Designing a minibinder for a protein kinase regulatory subunit

The target, the cAMP-dependent protein kinase regulatory subunit from Saliniradius amylolyticus (possibly a single domain), is: MLSQVRIMEILARLPLFRGLTSDERHYILSMPKHFVSFRPKKRLIVEGSHEPFFYVLLSGEAQVFQHQQFVGTVTGGEFIGEMGFICNEPRSATVIATETVVALKLDKESFRMLPARIRELIKDQIIAGLVNRINVQNKVNLSLREQLQRQ

The starting binder, an 83-residue helical design, is: SSRRLRRRLSSLRAQRREAQEEAAEFSEAAGSSSSDEIILQLFAALQLIEKKVQALIDIIEDWLEEDERDEDRERRRRRRRRS

Structure prediction before any mutation:
Amino acid sequence: MLSQVRIMEILARLPLFRGLTSDERHYILSMPKHFVSFRPKKRLIVEGSHEPFFYVLLSGEAQVFQHQQFVGTVTGGEFIGEMGFICNEPRSATVIATETVVALKLDKESFRMLPARIRELIKDQIIAGLVNRINVQNKVNLSLREQLQRQ
Amino acid sequence: SSRRLRRRLSSLRAQRREAQEEAAEFSEAAGSSSSDEIILQLFAALQLIEKKVQALIDIIEDWLEEDERDEDRERRRRRRRRS
């Protein structure tokens, strides 16, 4: 069950939402159909599916699988499915809740309806996450160059 | 804001250029029938970096275009009020 009091407590703790005013937090709470919960073992997204939304994880933990292989975890403040949403691509991973997960579900319309300040914060977080993925790939490049030089 | 996005875009375009130049170093070697496995992996990794950087550039350009259209619409409304 999703109560407004519990959701307000979660929004106050997460760095993404910590700087919001009371009015801005109240506006997010006025979007009740966009708050979803997942019980343990429920799938948030399934690899290969086409879905025009993404989640902002608010509380709980989930595991990420590619080709049925565990590749990492996600926790509060992180995004699930943002690349498929933005690039209009099939999901590249399956994400499964390991405990009760509360998330904000955003599609193109609801994302644009967010207050501008919240929308800009989410854009910044998406960009930061994608930059981090590029940096991780650059480390793979460096490792391969070092291996090549040792030949 | 549009200024922050434009600054990020400039940095990403430089990153794309660097990735393209690095991939070019290995392009001919990767196409050889005797290519080293490490060279093939490096070429693939560089192409993946370029693809990821390009995707982010595209997203930011789309957001900037949306901002420009909104600003142009608002300017036209102001001019009509003054006339």
């Amino acid at each position: 069950m999703l109560s407004q009091v519990r959701i307000m407590e979660i929004l106050a703790r997460l760095p993404l939402f910590r700087g919001l005013t009371s009015d801005e937090r109240h506006y997010i709470l006025s979007m009740p159909k966009h708050f979803v919960s997942f019980r343990p073992k429920k799938r948030l997204i399934v690899e290969g599916s086409h879905e025009p939304f993404f989640y902002v994880l608010l509380s709980g933990e989930a595991q990420v699988f590619q080709h049925q292989q565990f590749v990492g975890t996600v926790t509060g403040g992180e995004f699930i499915g943002e690349m498929g949403f933005i690039c209009n691509e099939p999901r590249s991973a399956t994400v499964i809740a390991t405990e009760t997960v509360v998330a904000l579900k955003l599609d193109k319309e609801s994302f644009r309806m967010l207050p501008a300040r919240i929308r800009e914060l989410i854009k910044d977080q998406i960009i930061a996450g994608l930059v981090n993925r590029i940096n991780v790939q650059n480390k793979v490049n460096l490792s391969l160059r070092e291996q090549l030089q040792r030949q | 804001s549009s200024r922050r996005l434009r600054r990020r875009l400039s940095s990403l375009r430089a990153q794309r250029r660097e990735a393209q130049e690095e991939a070019a170093e290995f392009s001919e070697a990767a196409g050889s029938s005797s290519s080293d496995e490490i060279i093939l992996q490096l070429f693939a990794a560089l192409q993946l970096i370029e693809k990821k950087v390009q995707a982010l550039i595209d997203i930011i350009e789309d957001w900037l275009e949306e901002d420009e259209r909104d600003e142009d619409r608002e300017r036209r409304r102001r001019r009509r009020r003054r006339s």

The site is mostly helical. The binder's second helix runs from target L148 and L144, past Q137 and I134, to L130, I127 and I86, while its first helix reaches target D124, I127, R145 and L148. All structures and outcomes here are computed, not measured, so any effect on binding may be mistaken. Substitutions always refer to the binder, and each round modifies the running best, initially the starting design.

1. Problem: Binder R4 forms a salt bridge with target D124, E22 grazes R145, and Q41 rests on L144. What does R4E+E22S+Q41T do? Solution: The variant is a far poorer predicted binder and is dropped. E4 has no stable partner, and T41 hardly reaches L144. Turning a positive charge negative near an aspartate is a plausible cause, though the substitutions are not tested separately.

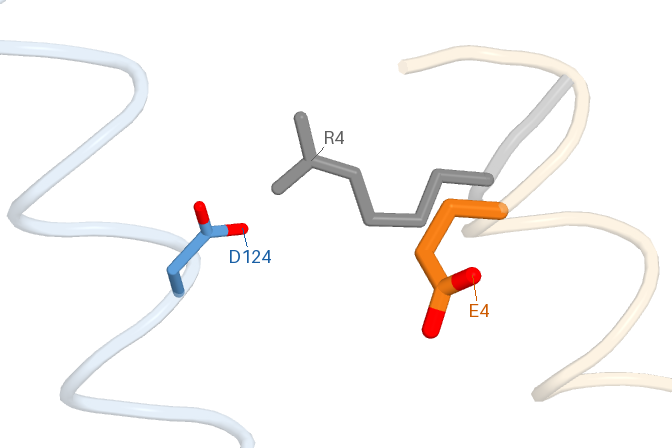
R4E beside target D124, with the old side chain gray, the new one orange and target residues blue. Only one of the repeated predictions is pictured each time, with dashes for its possible hydrogen bonds; the discussion ignores those that don't recur across predictions.

2. Problem: Binder I38 lies against target Q147, L148 and Q151, and D70 just brushes R112. How does I38L+D70E compare? Solution: It is an equally good predicted binder, roughly, so the starting design stays. L38 keeps the same neighbors and E70 pairs with target R119, but some packing on L144 and R145 disappears. Gains and losses may cancel.

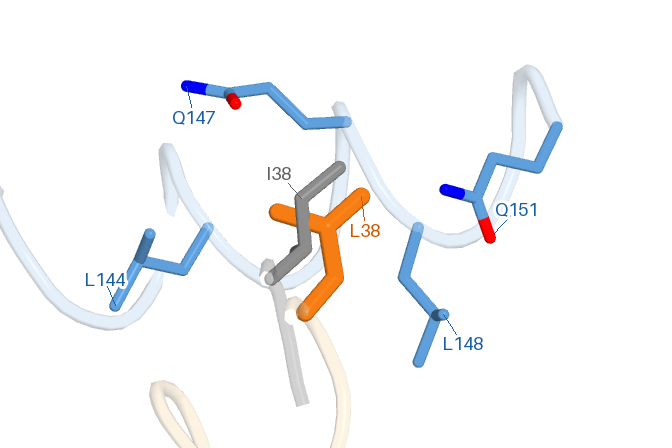
I38L with target L144, Q147, L148 and Q151.

3. Problem: Binder D36 hydrogen-bonds to target Q151, L56 covers I127 and L130, and I60 meets I127. What follows from D36F+L56D+I60W? Solution: A much poorer predicted binder results, and it is discarded. The model finds no reliable placement, so the new contacts are unknown. A charged aspartate would be costly to bury on this hydrophobic patch, and tryptophan may crowd it.

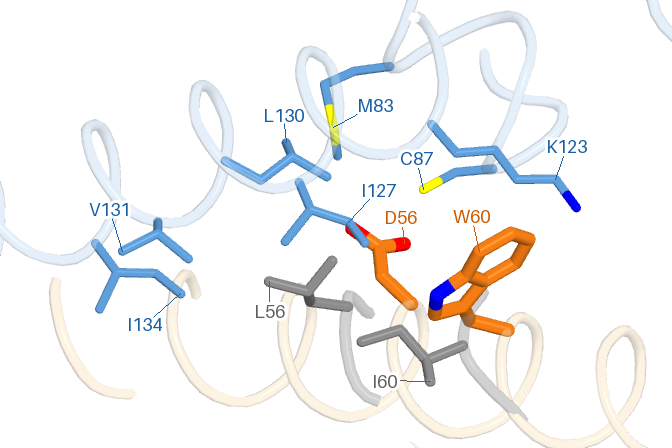
L56D and I60W overlaid on the earlier pose, near target I127, L130, V131 and I134.

4. Problem: Binder E22 skims target R145, F26 leans on R145 and L148, and L42 contacts N141, L144 and R145. How does E22R+F26Q+L42S fare? Solution: This is a far poorer predicted binder and is set aside. S42 hydrogen-bonds to N141, but Q26 scarcely touches R145, and R22 brings positive charge close to it. Repulsion and reduced hydrophobic packing probably outweigh the new bonds.

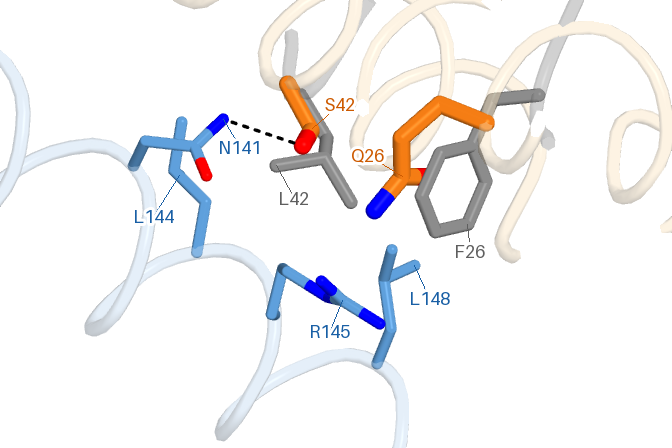
L42S and F26Q with target N141, L144, R145 and L148.

5. Problem: Binder A45 lightly touches target Q137 and L144, while I49 packs against Q137 and N138. What happens with A45H+I49N? Solution: The pair gives a much poorer predicted binder, which is not kept. No trustworthy pose emerges to explain why. One possibility is that position 49 needs a nonpolar side chain, even though its partners have polar tips.

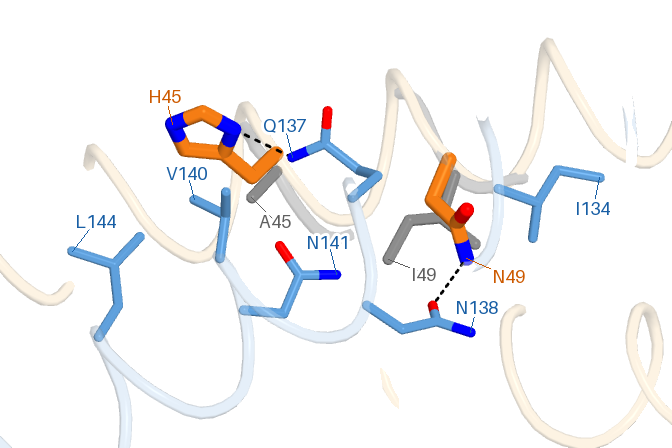
I49N and A45H with target Q137, N138, N141 and L144.

6. Problem: Binder D62 has no lasting contact with the target. What is the effect of D62K? Solution: The variant is a better predicted binder and becomes the running best. K62 only grazes target I86. Elsewhere, binder E22 pairs with R145, K52 meets Q137 and I59 meets M83, while E66 loses its bridge to R112. The benefit belongs to this substitution but may be indirect, through altered charge or seating of the helix.

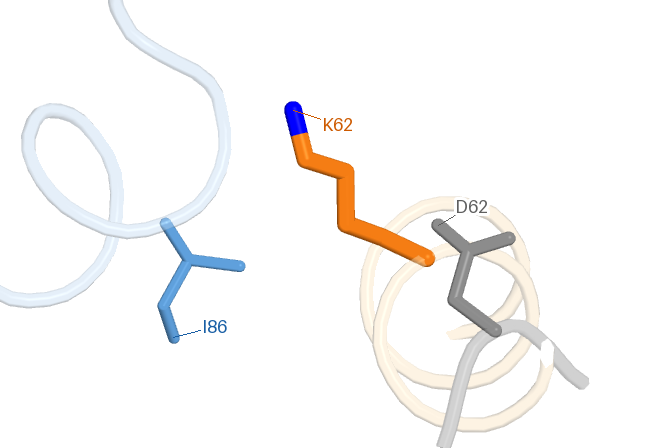
D62K beside target I86.

7. Problem: Binder A45 makes a backbone hydrogen bond with target N141, and I49 still sits on Q137 and N138. Where does A45L+I49V lead? Solution: It is neither a better nor a poorer predicted binder, and the running best stands. L45 retains the backbone bond, while V49 keeps Q137 but loses N138. A smaller nonpolar residue seems adequate at 49, at least alongside L45.

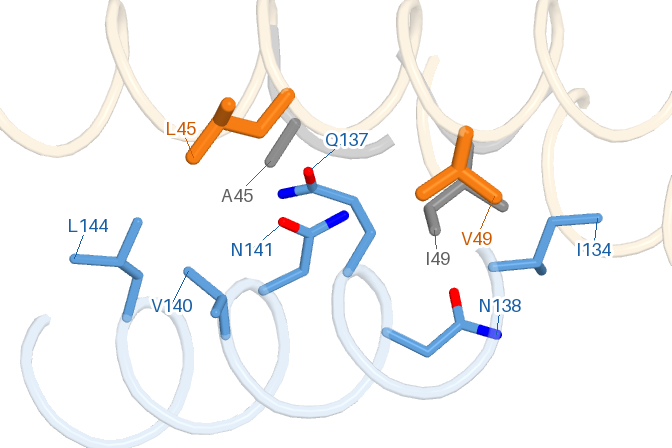
I49V and A45L with target Q137, N138, N141 and L144.

8. Problem: Binder L46 barely reaches target N141, and D58 has no steady partner. What comes of L46Y+D58R? Solution: Together they make a better predicted binder, and both are carried forward. Y46 packs against N141 and hydrogen-bonds to R145, as a ring tipped with a hydroxyl can. R58 lies on target C87 and forms a salt bridge with E89, which an aspartate would tend to repel. Either or both could supply the gain.

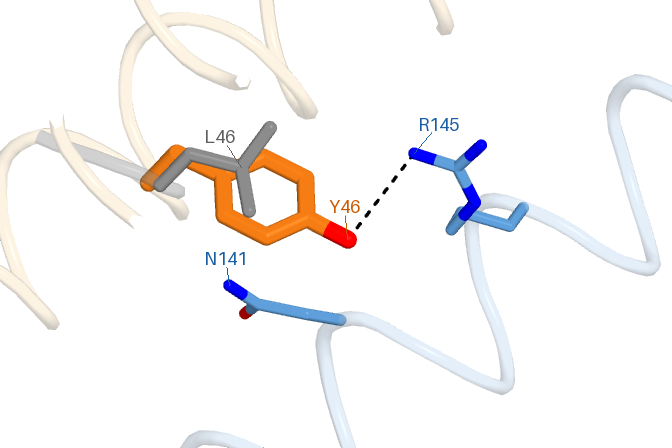
L46Y with target N141 and R145.

9. Problem: Binder L5 brushes target I127, F26 rests on R145, and W63 spans I86, K123, I126 and I127. How does L5I+F26M+W63F perform? Solution: The result is a poorer predicted binder and is dropped. I5 now packs on I127, but M26 has little hold on R145, and F63 misses I126. Losing the flat ring against the arginine may matter, though no single substitution can be blamed.

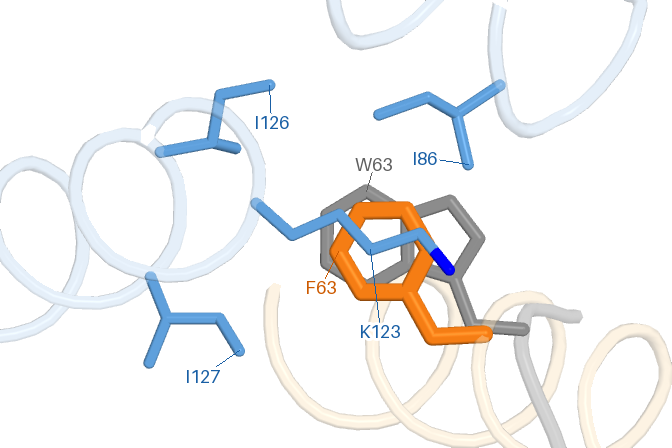
W63F with target I86, K123, I126 and I127.

10. Problem: Binder I39 touches target L148. What does I39E change? Solution: The variant is about as good a predicted binder, and isoleucine stays. E39 still contacts L148, and binder E25 gains a salt bridge with R145. Glutamate can presumably lay its carbons on the leucine while keeping its charge in water.

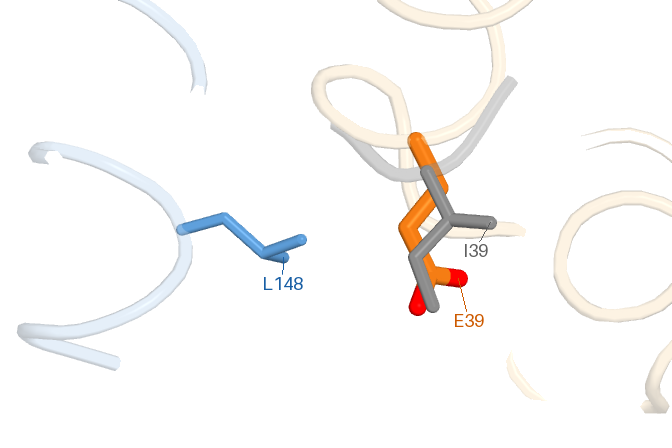
I39E beside target L148.

11. Problem: Binder A45 still bonds through its backbone to target N141. What does A45G do by itself? Solution: It gives a comparable predicted binder, leaving the running best in place. G45 keeps the bond, which needs no side chain, and nearby binder I38 and L42 exchange some contacts for others. The methyl group apparently adds little.

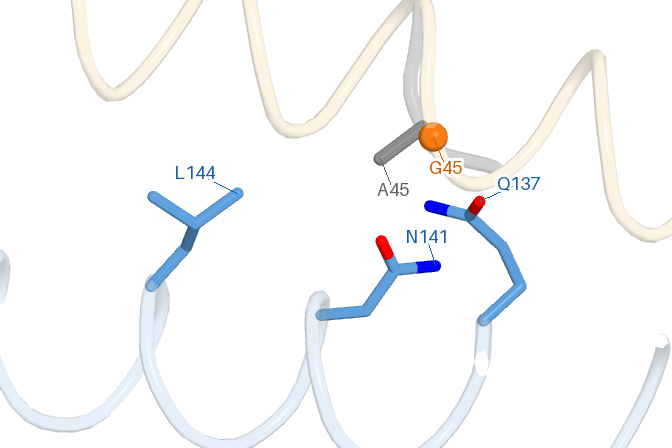
A45G with target Q137, N141 and L144.

12. Problem: Binder W63 covers target I86, K123, I126 and I127. How does W63L turn out? Solution: This is a similarly good predicted binder and is not adopted. L63 holds only K123 and I127, but binder I59 reaches L130, K62 reaches C87, and D67 pairs with K123. Neighbors may compensate, so shrinking position 63 is not enough to explain round 9.

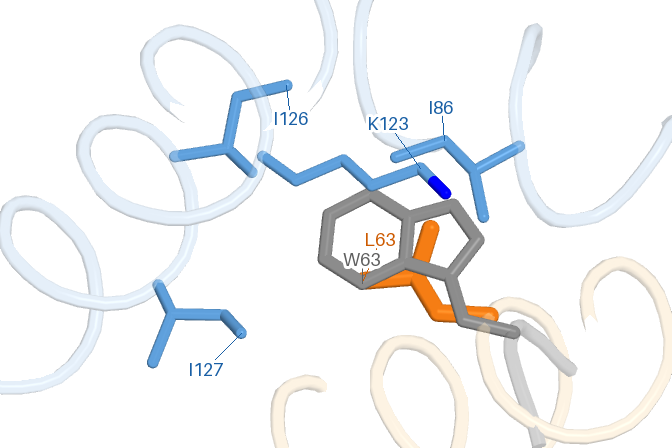
W63L with target I86, K123, I126 and I127.

13. Problem: Binder Q41 lies on target L144, R58 engages C87 and E89, and W63 covers the patch around I126. What about Q41E+R58T+W63Q? Solution: A far poorer predicted binder emerges and is discarded. The pose moves. E41 stays on L144, but T58 contacts I86 in place of C87 and E89, and Q63 trades its packing for a hydrogen bond to K123. Losing both the salt bridge and the hydrophobic cover probably loosens this end.

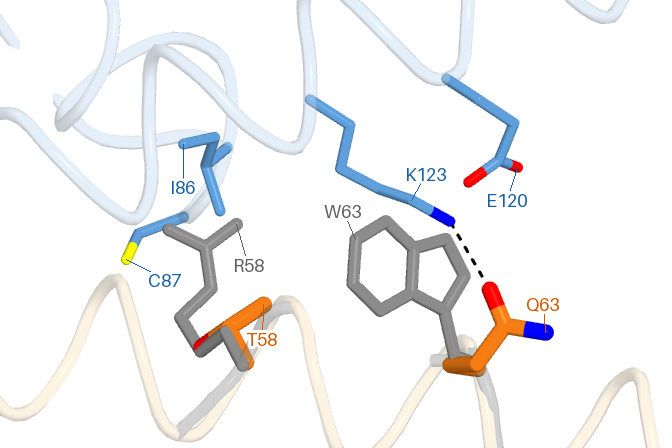
W63Q and R58T in superimposed designs, with target I86, C87, E120 and K123.

14. Problem: Binder A45 has its backbone bond to target N141, and D70 skims R112. What does A45G+D70Q bring? Solution: The design is much the same as a predicted binder, so neither substitution is kept. G45 behaves as in round 11, and Q70 finds no steady partner. The charge at 70 therefore seems dispensable.

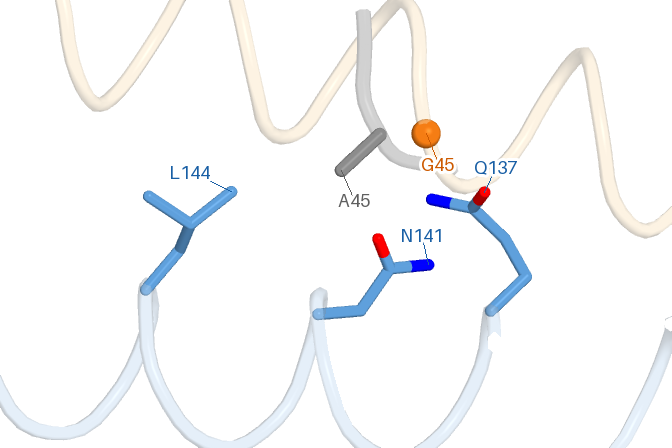
A45G with target Q137, N141 and L144.

15. Problem: Binder A45 bonds to target N141, and A55 sits against M83. What is the result of A45Y+A55S? Solution: It is an essentially equal predicted binder, and the running best holds. S55 stays on M83. Y45 spreads over Q137, V140 and L144, but the backbone bond goes, as does binder Q41's contact with L144. The ring seems to replace contacts more than add them.

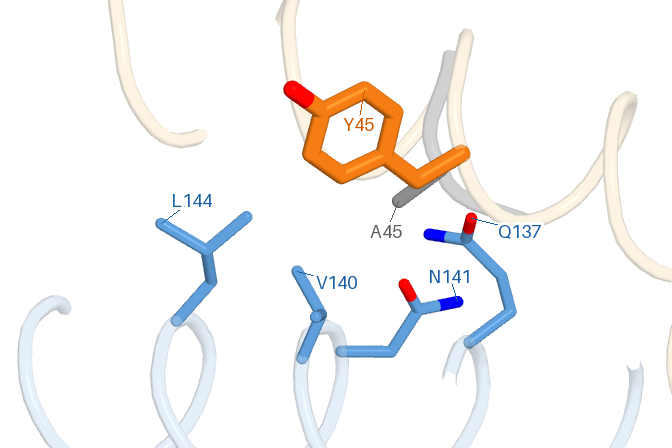
A45Y with target Q137, V140, N141 and L144.

16. Problem: Binder A23 has no regular target contact, I49 meets target Q137 and N138, and I59 meets M83 and I86. How does A23V+I49L+I59V compare? Solution: These yield a better predicted binder, the new running best. V23 remains out of contact, L49 keeps both partners, and V59 adds L130. Binder K52 also gains a hydrogen bond to Q137. The helix may fit more snugly, but the credit cannot be divided.

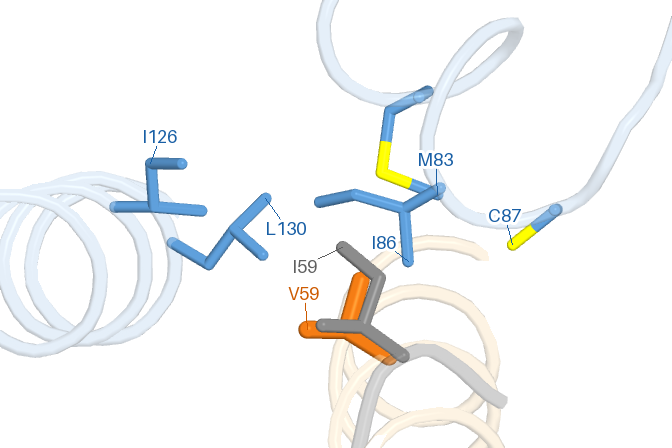
I59V with target M83, I86, C87, I126 and L130.

17. Problem: Binder Y46 engages target N141 and R145, L56 covers I127, L130, V131 and I134, and R58 pairs with E89. What does Y46I+L56I+R58K do? Solution: The variant is a poorer predicted binder and is not kept. K58 preserves the salt bridge, but I46 loses the hydrogen bond and most of its packing, and I56 misses I134. Those losses look likelier causes than the switch to lysine.

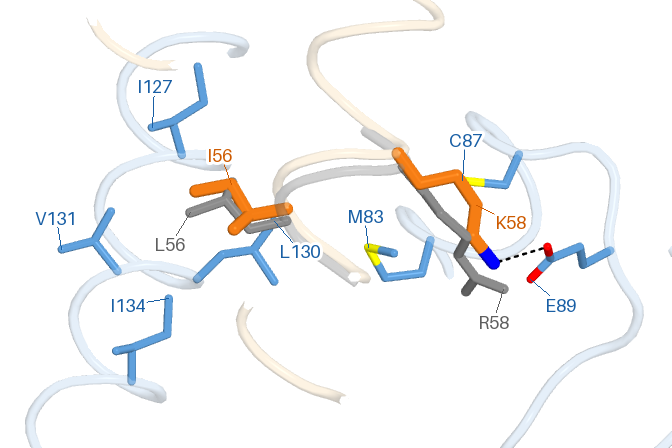
L56I and R58K with target C87, E89, I127, L130, V131 and I134.

The overall best comes from round 16 and carries A23V+L46Y+I49L+D58R+I59V+D62K. It is a far better predicted binder than the start, with a confidently modelled interface, although binder R73 sits near the like-charged target R112.

Its sequence is: SSRRLRRRLSSLRAQRREAQEEVAEFSEAAGSSSSDEIILQLFAAYQLLEKKVQALIRVIEKWLEEDERDEDRERRRRRRRRS

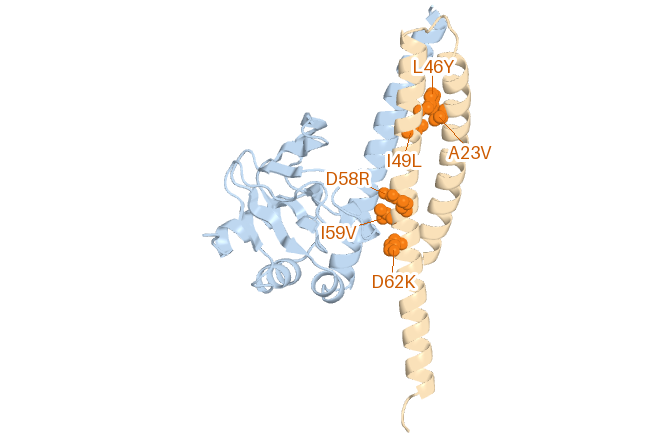
The final complex, with the target pale blue, the binder pale orange and the substituted side chains as orange spheres.

The predictions favor a helix that lays nonpolar side chains along this target: leucine at binder position 56 over target I127, L130, V131 and I134, valine at 59 against M83, I86 and L130, and tryptophan or leucine at 63 against K123 and I127. Further along, they favor an aliphatic residue at 49 beside Q137, with I38, L42 and F26 covering the region around L144, R145 and L148. The preferred polar features are a positive residue at 58 facing target E89, lysine in place of aspartate at 62, and tyrosine at 46 and glutamate at 22, both facing R145. Binder positions 39, 45 and 70 appear permissive.

The predictions disfavor designs that put polar or charged residues at 42, 49, 56 or 63, remove the ring at 26 or 46, or place like charges near target D124 or R145. These warnings come from combined substitutions, so each is an inference about its position.